Mutating a nanobody against a CFEM domain-containing protein

The target, a CFEM domain-containing protein from leotiomyceta: MKFSTTMIAIAAAGLASAQLPNVPRCSINCFVSALTSDGCSQLLDFKCHCQKPELVTTITPCVEAACGYNDRVSVSNIVVAQCSSAGHPIDIPPVATKA

The starting nanobody: QVQLQESGGGLVMTGGSLRLSCAVSGRTSDIGSIAWFRQAPGKEREFVSGMRWGDGSTYSADSVKDRFTISRDKTKNTVYLQMNSLKPEDTAVYYCAASPLPLDDGWDRPKLYAYWGQGTQVTVSS

The two are predicted to dock like this:
Amino acid sequence: MKFSTTMIAIAAAGLASAQLPNVPRCSINCFVSALTSDGCSQLLDFKCHCQKPELVTTITPCVEAACGYNDRVSVSNIVVAQCSSAGHPIDIPPVATKA
Amino acid sequence: QVQLQESGGGLVMTGGSLRLSCAVSGRTSDIGSIAWFRQAPGKEREFVSGMRWGDGSTYSADSVKDRFTISRDKTKNTVYLQMNSLKPEDTAVYYCAASPLPLDDGWDRPKLYAYWGQGTQVTVSS
């Protein structure tokens, strides 16, 4: 995991809670929808999910509609951490501040 | 990973009670929810009762909600299903299952559960 040297330092405090069990309640249905509809055969197959463009394009509008700013940041951190751990790091645009 | 092992099944008379146990081991930090499912011969696996791991919130299927209670002993990492007023239609193999998501709904969707136990037989005789 060549990517993780810098990200490990960033994750030391904040991303200790950046695991799927810690997703905000407002986002639960967003993850259910994204992870069950993208063609991956298993819910926890993040090696699969993180290669699908649908992961971000499904979750982002859902959490924008259902979650406040801090919870959207939490979702972004959890998705980034999950995909980095799966060996398929992704880019997520900064969370919009207007909402 | 997470391992789940059920115990406590057996033969019981109609009207009787039984308590099932699900021992949880491995990376328990990967658990958001835990649930009991059951499967009778020739039928599809059906949801019985579930618990969100972090806050202990529970949800039970309508067919059992007045008779079955899910609970947890945090000191033993063990989840229980207390089954009262048992009926012959409760006869099934009972499975413990865990989801990484702290579910609010969709409890009845087996696809949302990443880890499954091997099951324990419950037989309710007339």

The site comprised the target's helical residues Leu20, Pro21, Arg25, Ile28, Asn29, Phe31, Val32 and Thr36, plus Gln19, Val23, Leu43 and Leu44 in loops. The nanobody met this largely hydrophobic surface mainly through CDR3, with CDR2 near the target's Arg25. Numbering is sequential along each chain rather than by an antibody scheme, and all mutations are in the nanobody. Every structure and binding effect here was computed, not measured. Each candidate was made from, and compared with, the working design, meaning the best one so far.

Candidate 1 was D55R/L101M. Asp55 in CDR2 had formed a salt bridge with the target's Arg25, and Leu101 in CDR3 had rested against its Phe31. The modelled interface deteriorated sharply, leaving no reliable pose. Charge repulsion or a poorer fit of the flexible methionine could have been responsible.

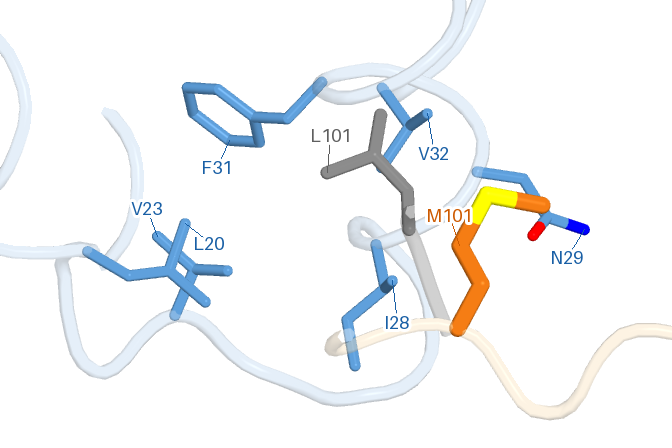
L101M near target Leu20, Phe31 and Val32, with the old side chain gray, the new one orange and target residues blue. These views use one predicted model apiece and draw its polar contacts as dashes; the text follows the consensus of the predictions, so the two can differ.

Candidate 2, P100E/R109G, changed two CDR3 residues. Pro100 had sat against the target's Leu20, Leu43 and Leu44, while Arg109 had grazed its Val32 and Thr36. By the score this was far inferior, and the nanobody could not be placed with confidence. Burying a carboxylate among leucines is costly, though losing the arginine may also have mattered.

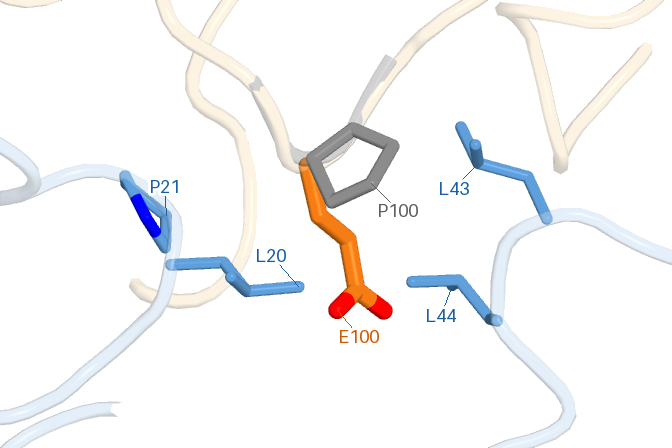
P100E overlaid on the earlier pose, beside target Leu20, Leu43 and Leu44.

In candidate 3, L101G/L112I, the mutations replaced CDR3 leucines lying against the target's Phe31 and Val32, respectively. The modelled interface deteriorated greatly, with no dependable pose. Glycine probably left a hydrophobic gap, and isoleucine's earlier branch point may have fitted badly.

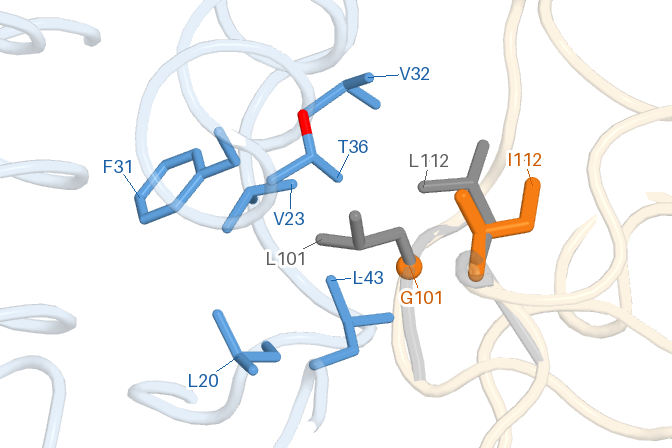
L101G and L112I overlaid on the earlier pose, near target Phe31 and Val32.

Candidate 4 carried R52N/D105Q. Arg52 in CDR2 had been close to the target's likewise positive Arg25, and Asp105 in CDR3 had brushed its Asn29. The modelled interface improved, and this became the working design. Asn52 made no consistent contact, and Gln105 stayed at the edge of Asn29. Relief of charge repulsion was a plausible reason, although neither mutation was tested alone.

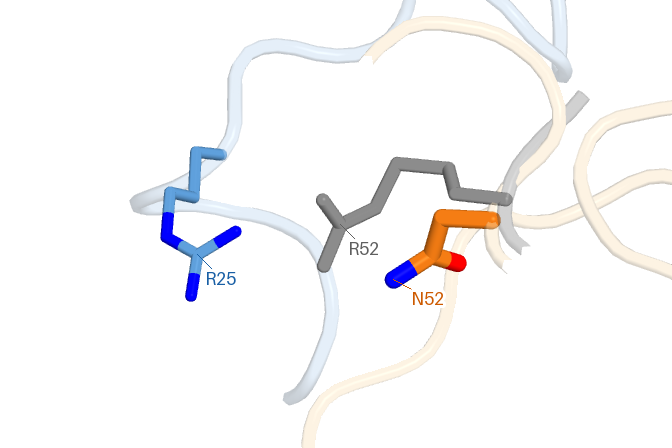
R52N beside target Arg25.

Candidate 5 was P102V, at a CDR3 proline nestled against the target's Pro21, Val23 and Ile28. It proved far inferior by the score and had no trustworthy pose. Since valine is also small and nonpolar, the proline's ring shape or its restraint of the backbone probably mattered.

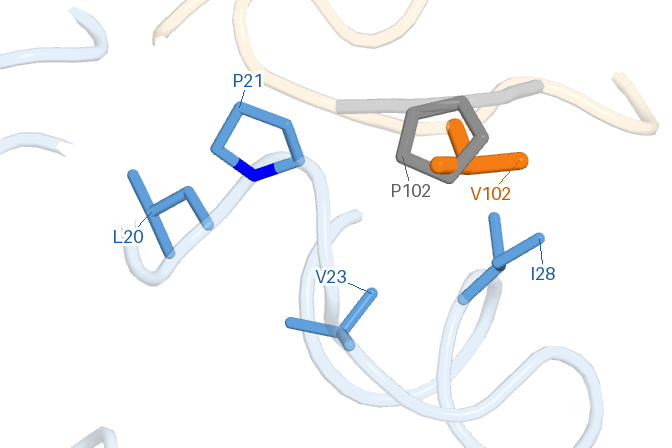
P102V overlaid on the earlier pose, among target Pro21, Val23 and Ile28.

Candidate 6 combined R109K/Y115L. Arg109 had lightly touched the target's Val32 and Thr36, and Tyr115 in CDR3 had leaned on its Leu44. A large deterioration of the modelled interface followed, and the binding mode became uncertain. Charge and hydrophobicity were broadly conserved, suggesting that the guanidinium group, the aromatic ring or both were needed.

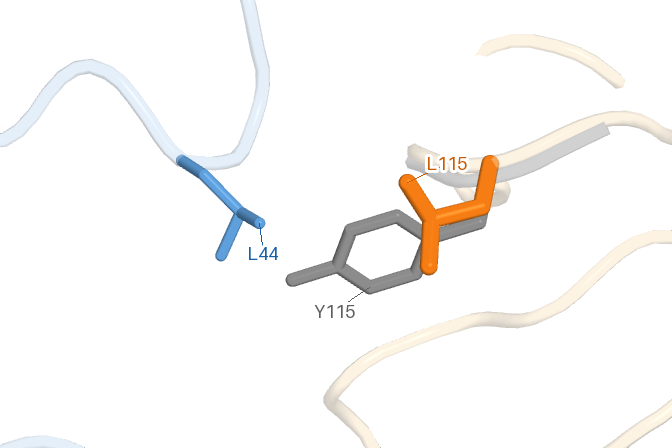
Y115L overlaid on the earlier pose, beside target Leu44.

Candidate 7, D30Y/G32I, altered CDR1. Asp30 had skimmed the target's Ser17, Ala18 and Pro21, and Gly32 had just reached Pro21. The result was much inferior by the score, with no convincing pose. The bulkier residues may have crowded this edge of the site or distorted the loop.

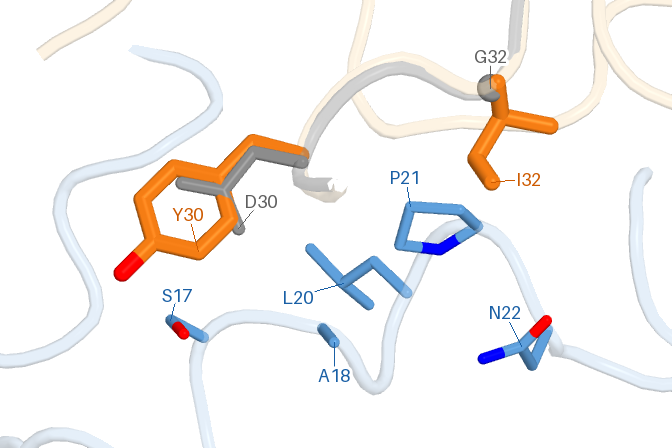
D30Y and G32I overlaid on the earlier pose, near target Ser17, Ala18 and Pro21.

Candidate 8 was G106N, at a CDR3 glycine that had no consistent target contact. It was superior by the score and was carried forward. Asn106 made glancing contact with the target's Asn29 and Val32. Its amide may have offered Asn29 a polar partner, or replacing glycine may have steadied the loop.

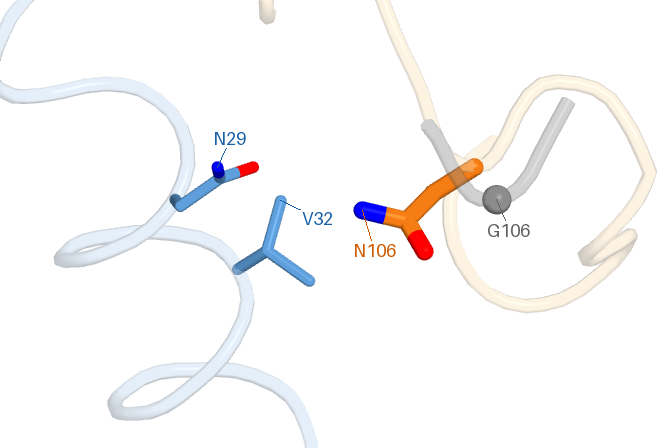
G106N near target Asn29 and Val32.

Candidate 9 made Y115L by itself, replacing the ring that lay on the target's Leu44. The modelled interface deteriorated severely, and no reliable pose emerged. This mutation was therefore damaging even without R109K, perhaps because leucine could not supply the ring's reach and flat face.

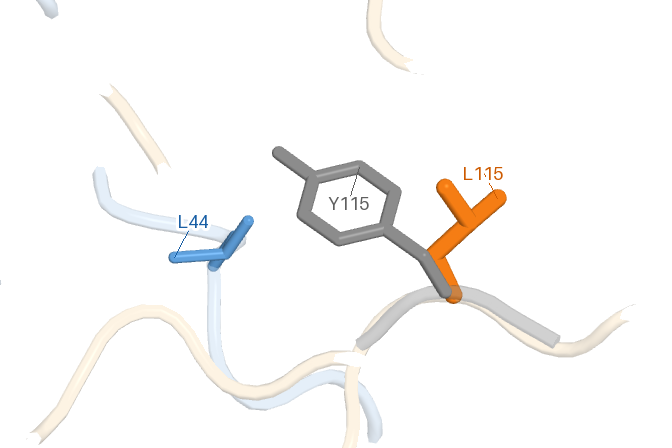
Y115L overlaid on the earlier pose, next to target Leu44.

Candidate 10 was D55R/Y115F. Asp55 by then only grazed the target's Arg25, while Tyr115 still lay on its Leu44. The modelled interface was essentially unchanged, so the working design stayed. Phe115 kept the Leu44 contact, Arg55 lay against Arg25 despite their like charges, and the nanobody's Arg109 gained a hydrogen bond to the target's Thr36. Barring offsetting effects, the ring at 115 seemed to matter more than its hydroxyl, and the acid at 55 was dispensable in this background.

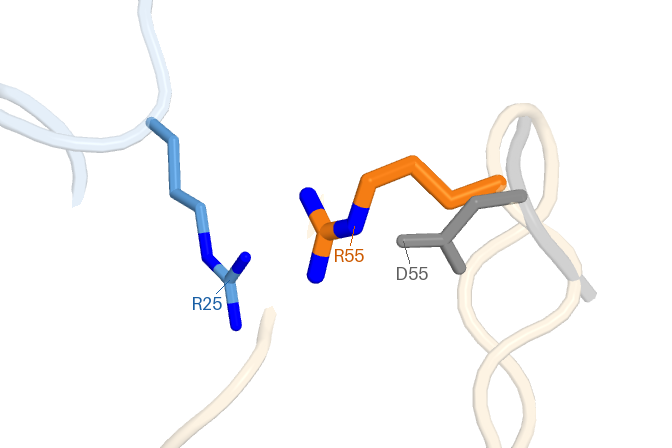
D55R beside target Arg25.

Candidate 11 brought N106S/K111V. Asn106 had brushed the target's Asn29 and Val32, and Lys111 in CDR3 had lain against its Thr36, hydrogen bonding to that residue's backbone. This pair was far inferior by the score and left the pose in doubt. Both side chains became shorter, possibly withdrawing polar support from the target helix.

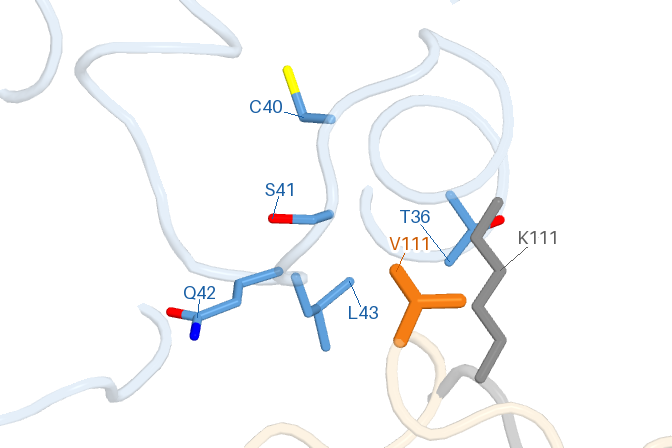
K111V near target Thr36, Gln42 and Leu43.

Candidate 12 was R109S, at the arginine on the fringe of the target's Val32 and Thr36. The modelled interface deteriorated by a wide margin. Ser109 had no lasting target contact. The arginine's light contacts hardly explained so large a loss, so it may also have supported the shape of CDR3.

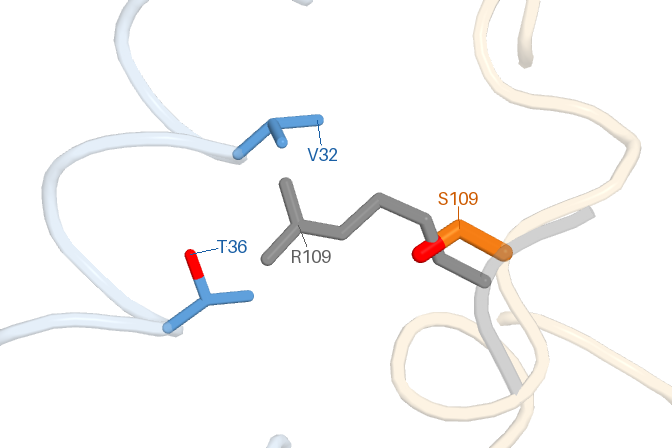
R109S near target Val32 and Thr36.

In candidate 13, L101N/D104R, Leu101 had been pressed against the target's Leu20 and Phe31, and Asp104 in CDR3 had just reached its Arg25 and Ile28. By the score it was greatly inferior, without a credible pose. A polar amide in a hydrophobic patch and a positive charge near Arg25 were both plausible causes.

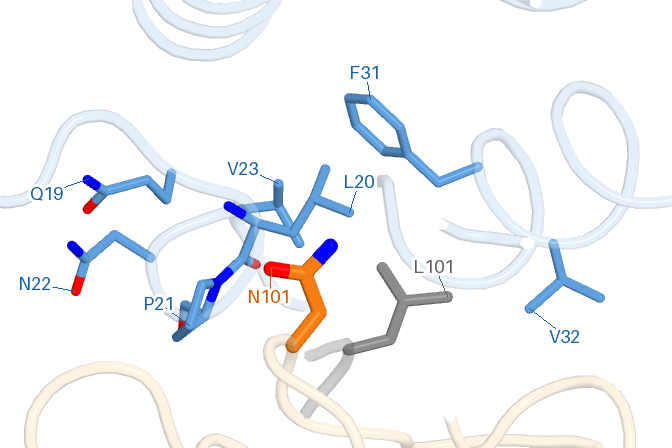
L101N overlaid on the earlier pose, near target Leu20, Val23 and Phe31.

Candidate 14, D30G/Q105D, shortened one residue and restored the original at the other. Asp30 had grazed the target's Pro21, and Gln105 had by then formed a hydrogen bond with its Asn29. The modelled interface improved, making this the working design. Gly30 still brushed Pro21, while Asp105 had no steady contact. The contacts did not explain the gain, though CDR1 may have settled more easily with glycine. The result also suggested that R52N had been the useful half of candidate 4.

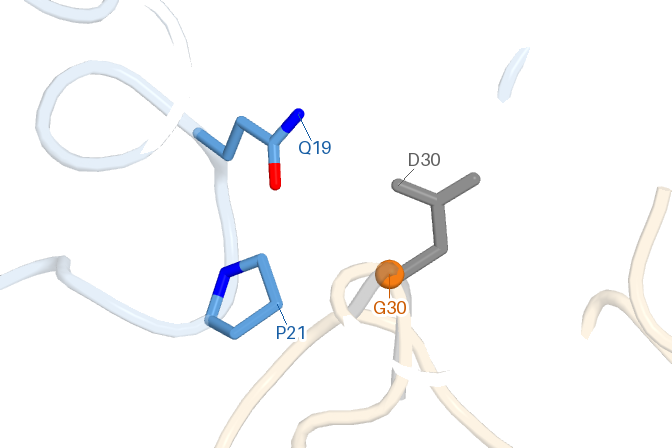
D30G near target Gln19 and Pro21.

Candidate 15 was K111N, at a lysine that now only skimmed the target's Thr36 and Leu43. It came out far inferior by the score, and its placement was unreliable. Such faint contacts did not account for this, but asparagine lacks both lysine's charge and its long nonpolar stem.

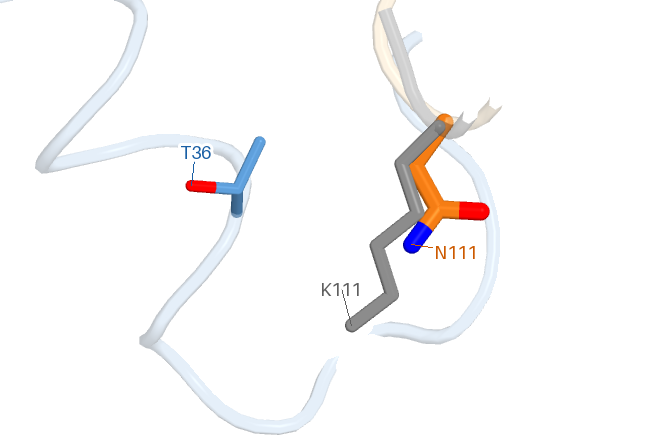
K111N overlaid on the earlier pose, beside target Thr36.

Candidate 16 made K111V alone, at the same lysine bordering the target's Thr36 and Leu43. The modelled interface deteriorated, though less than with asparagine. Val111 settled against Thr36, so its nonpolar surface may have partly replaced the lysine's stem without matching its reach or charge.

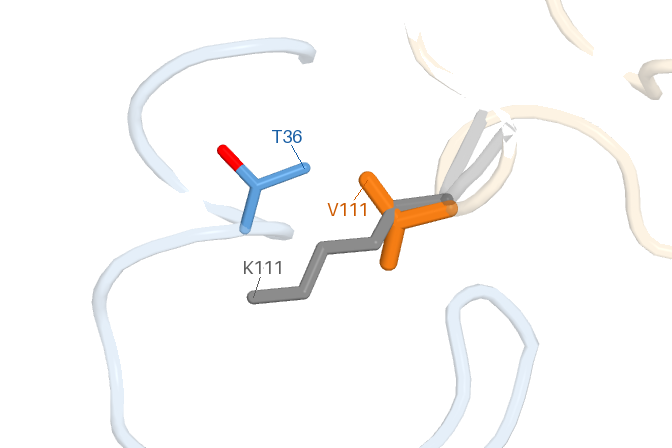
K111V beside target Thr36.

Candidate 17 was P100L/L112I. Pro100 had fitted against the target's Leu20, Leu43 and Leu44, and Leu112 against its Val32. The modelled interface deteriorated heavily, with no well-defined pose. Both positions stayed hydrophobic, which pointed to shape or backbone geometry, though the blame could not be divided.

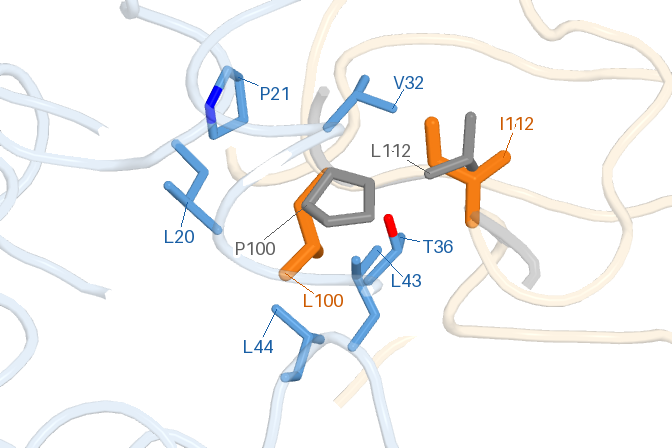
P100L and L112I overlaid on the earlier pose, near target Leu20, Val32, Leu43 and Leu44.

The best design was candidate 14, which differed from the start by D30G/R52N/G106N. It was far superior to the starting nanobody by the score, with a confidently predicted interface. Its sequence: QVQLQESGGGLVMTGGSLRLSCAVSGRTSGIGSIAWFRQAPGKEREFVSGMNWGDGSTYSADSVKDRFTISRDKTKNTVYLQMNSLKPEDTAVYYCAASPLPLDDNWDRPKLYAYWGQGTQVTVSS

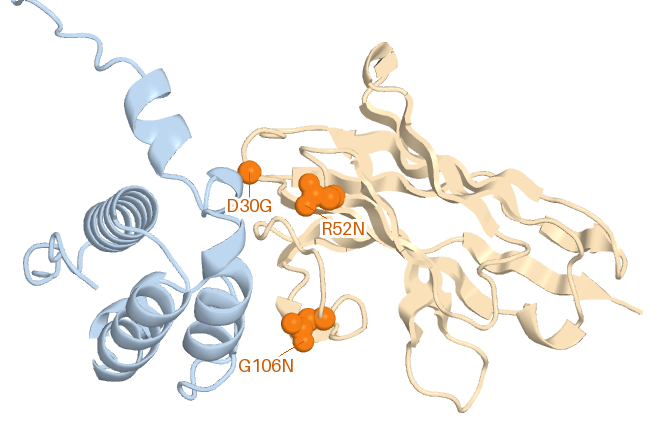
The final complex, with the target pale blue, the nanobody pale orange and side chains that differ from the start as orange spheres.

Overall, the predictions favored preserving the hydrophobic core of CDR3. In the final model, the nanobody's Pro100 met the target's Leu20, Leu43 and Leu44, Leu101 met Leu20 and Phe31, Pro102 met Pro21, Val23 and Ile28, and Leu112 met Val32. Ala114 and Tyr115 covered Leu44. The evidence was most direct for proline at 102 and an aromatic ring at 115, since positions 100, 101 and 112 were only mutated in pairs.

Around that core, the nanobody's Asp55 and Asp104 formed salt bridges with the target's Arg25, Asn106 hydrogen bonded to Asn29, and Arg109 to Thr36. The predictions favored an amide at 106 and long basic side chains at 109 and 111, and, less certainly, a neutral residue at 52 and glycine at 30. They argued against added bulk in CDR1, polar or reshaped residues in the core, and shortening Arg109 or Lys111 just because their contacts looked slight.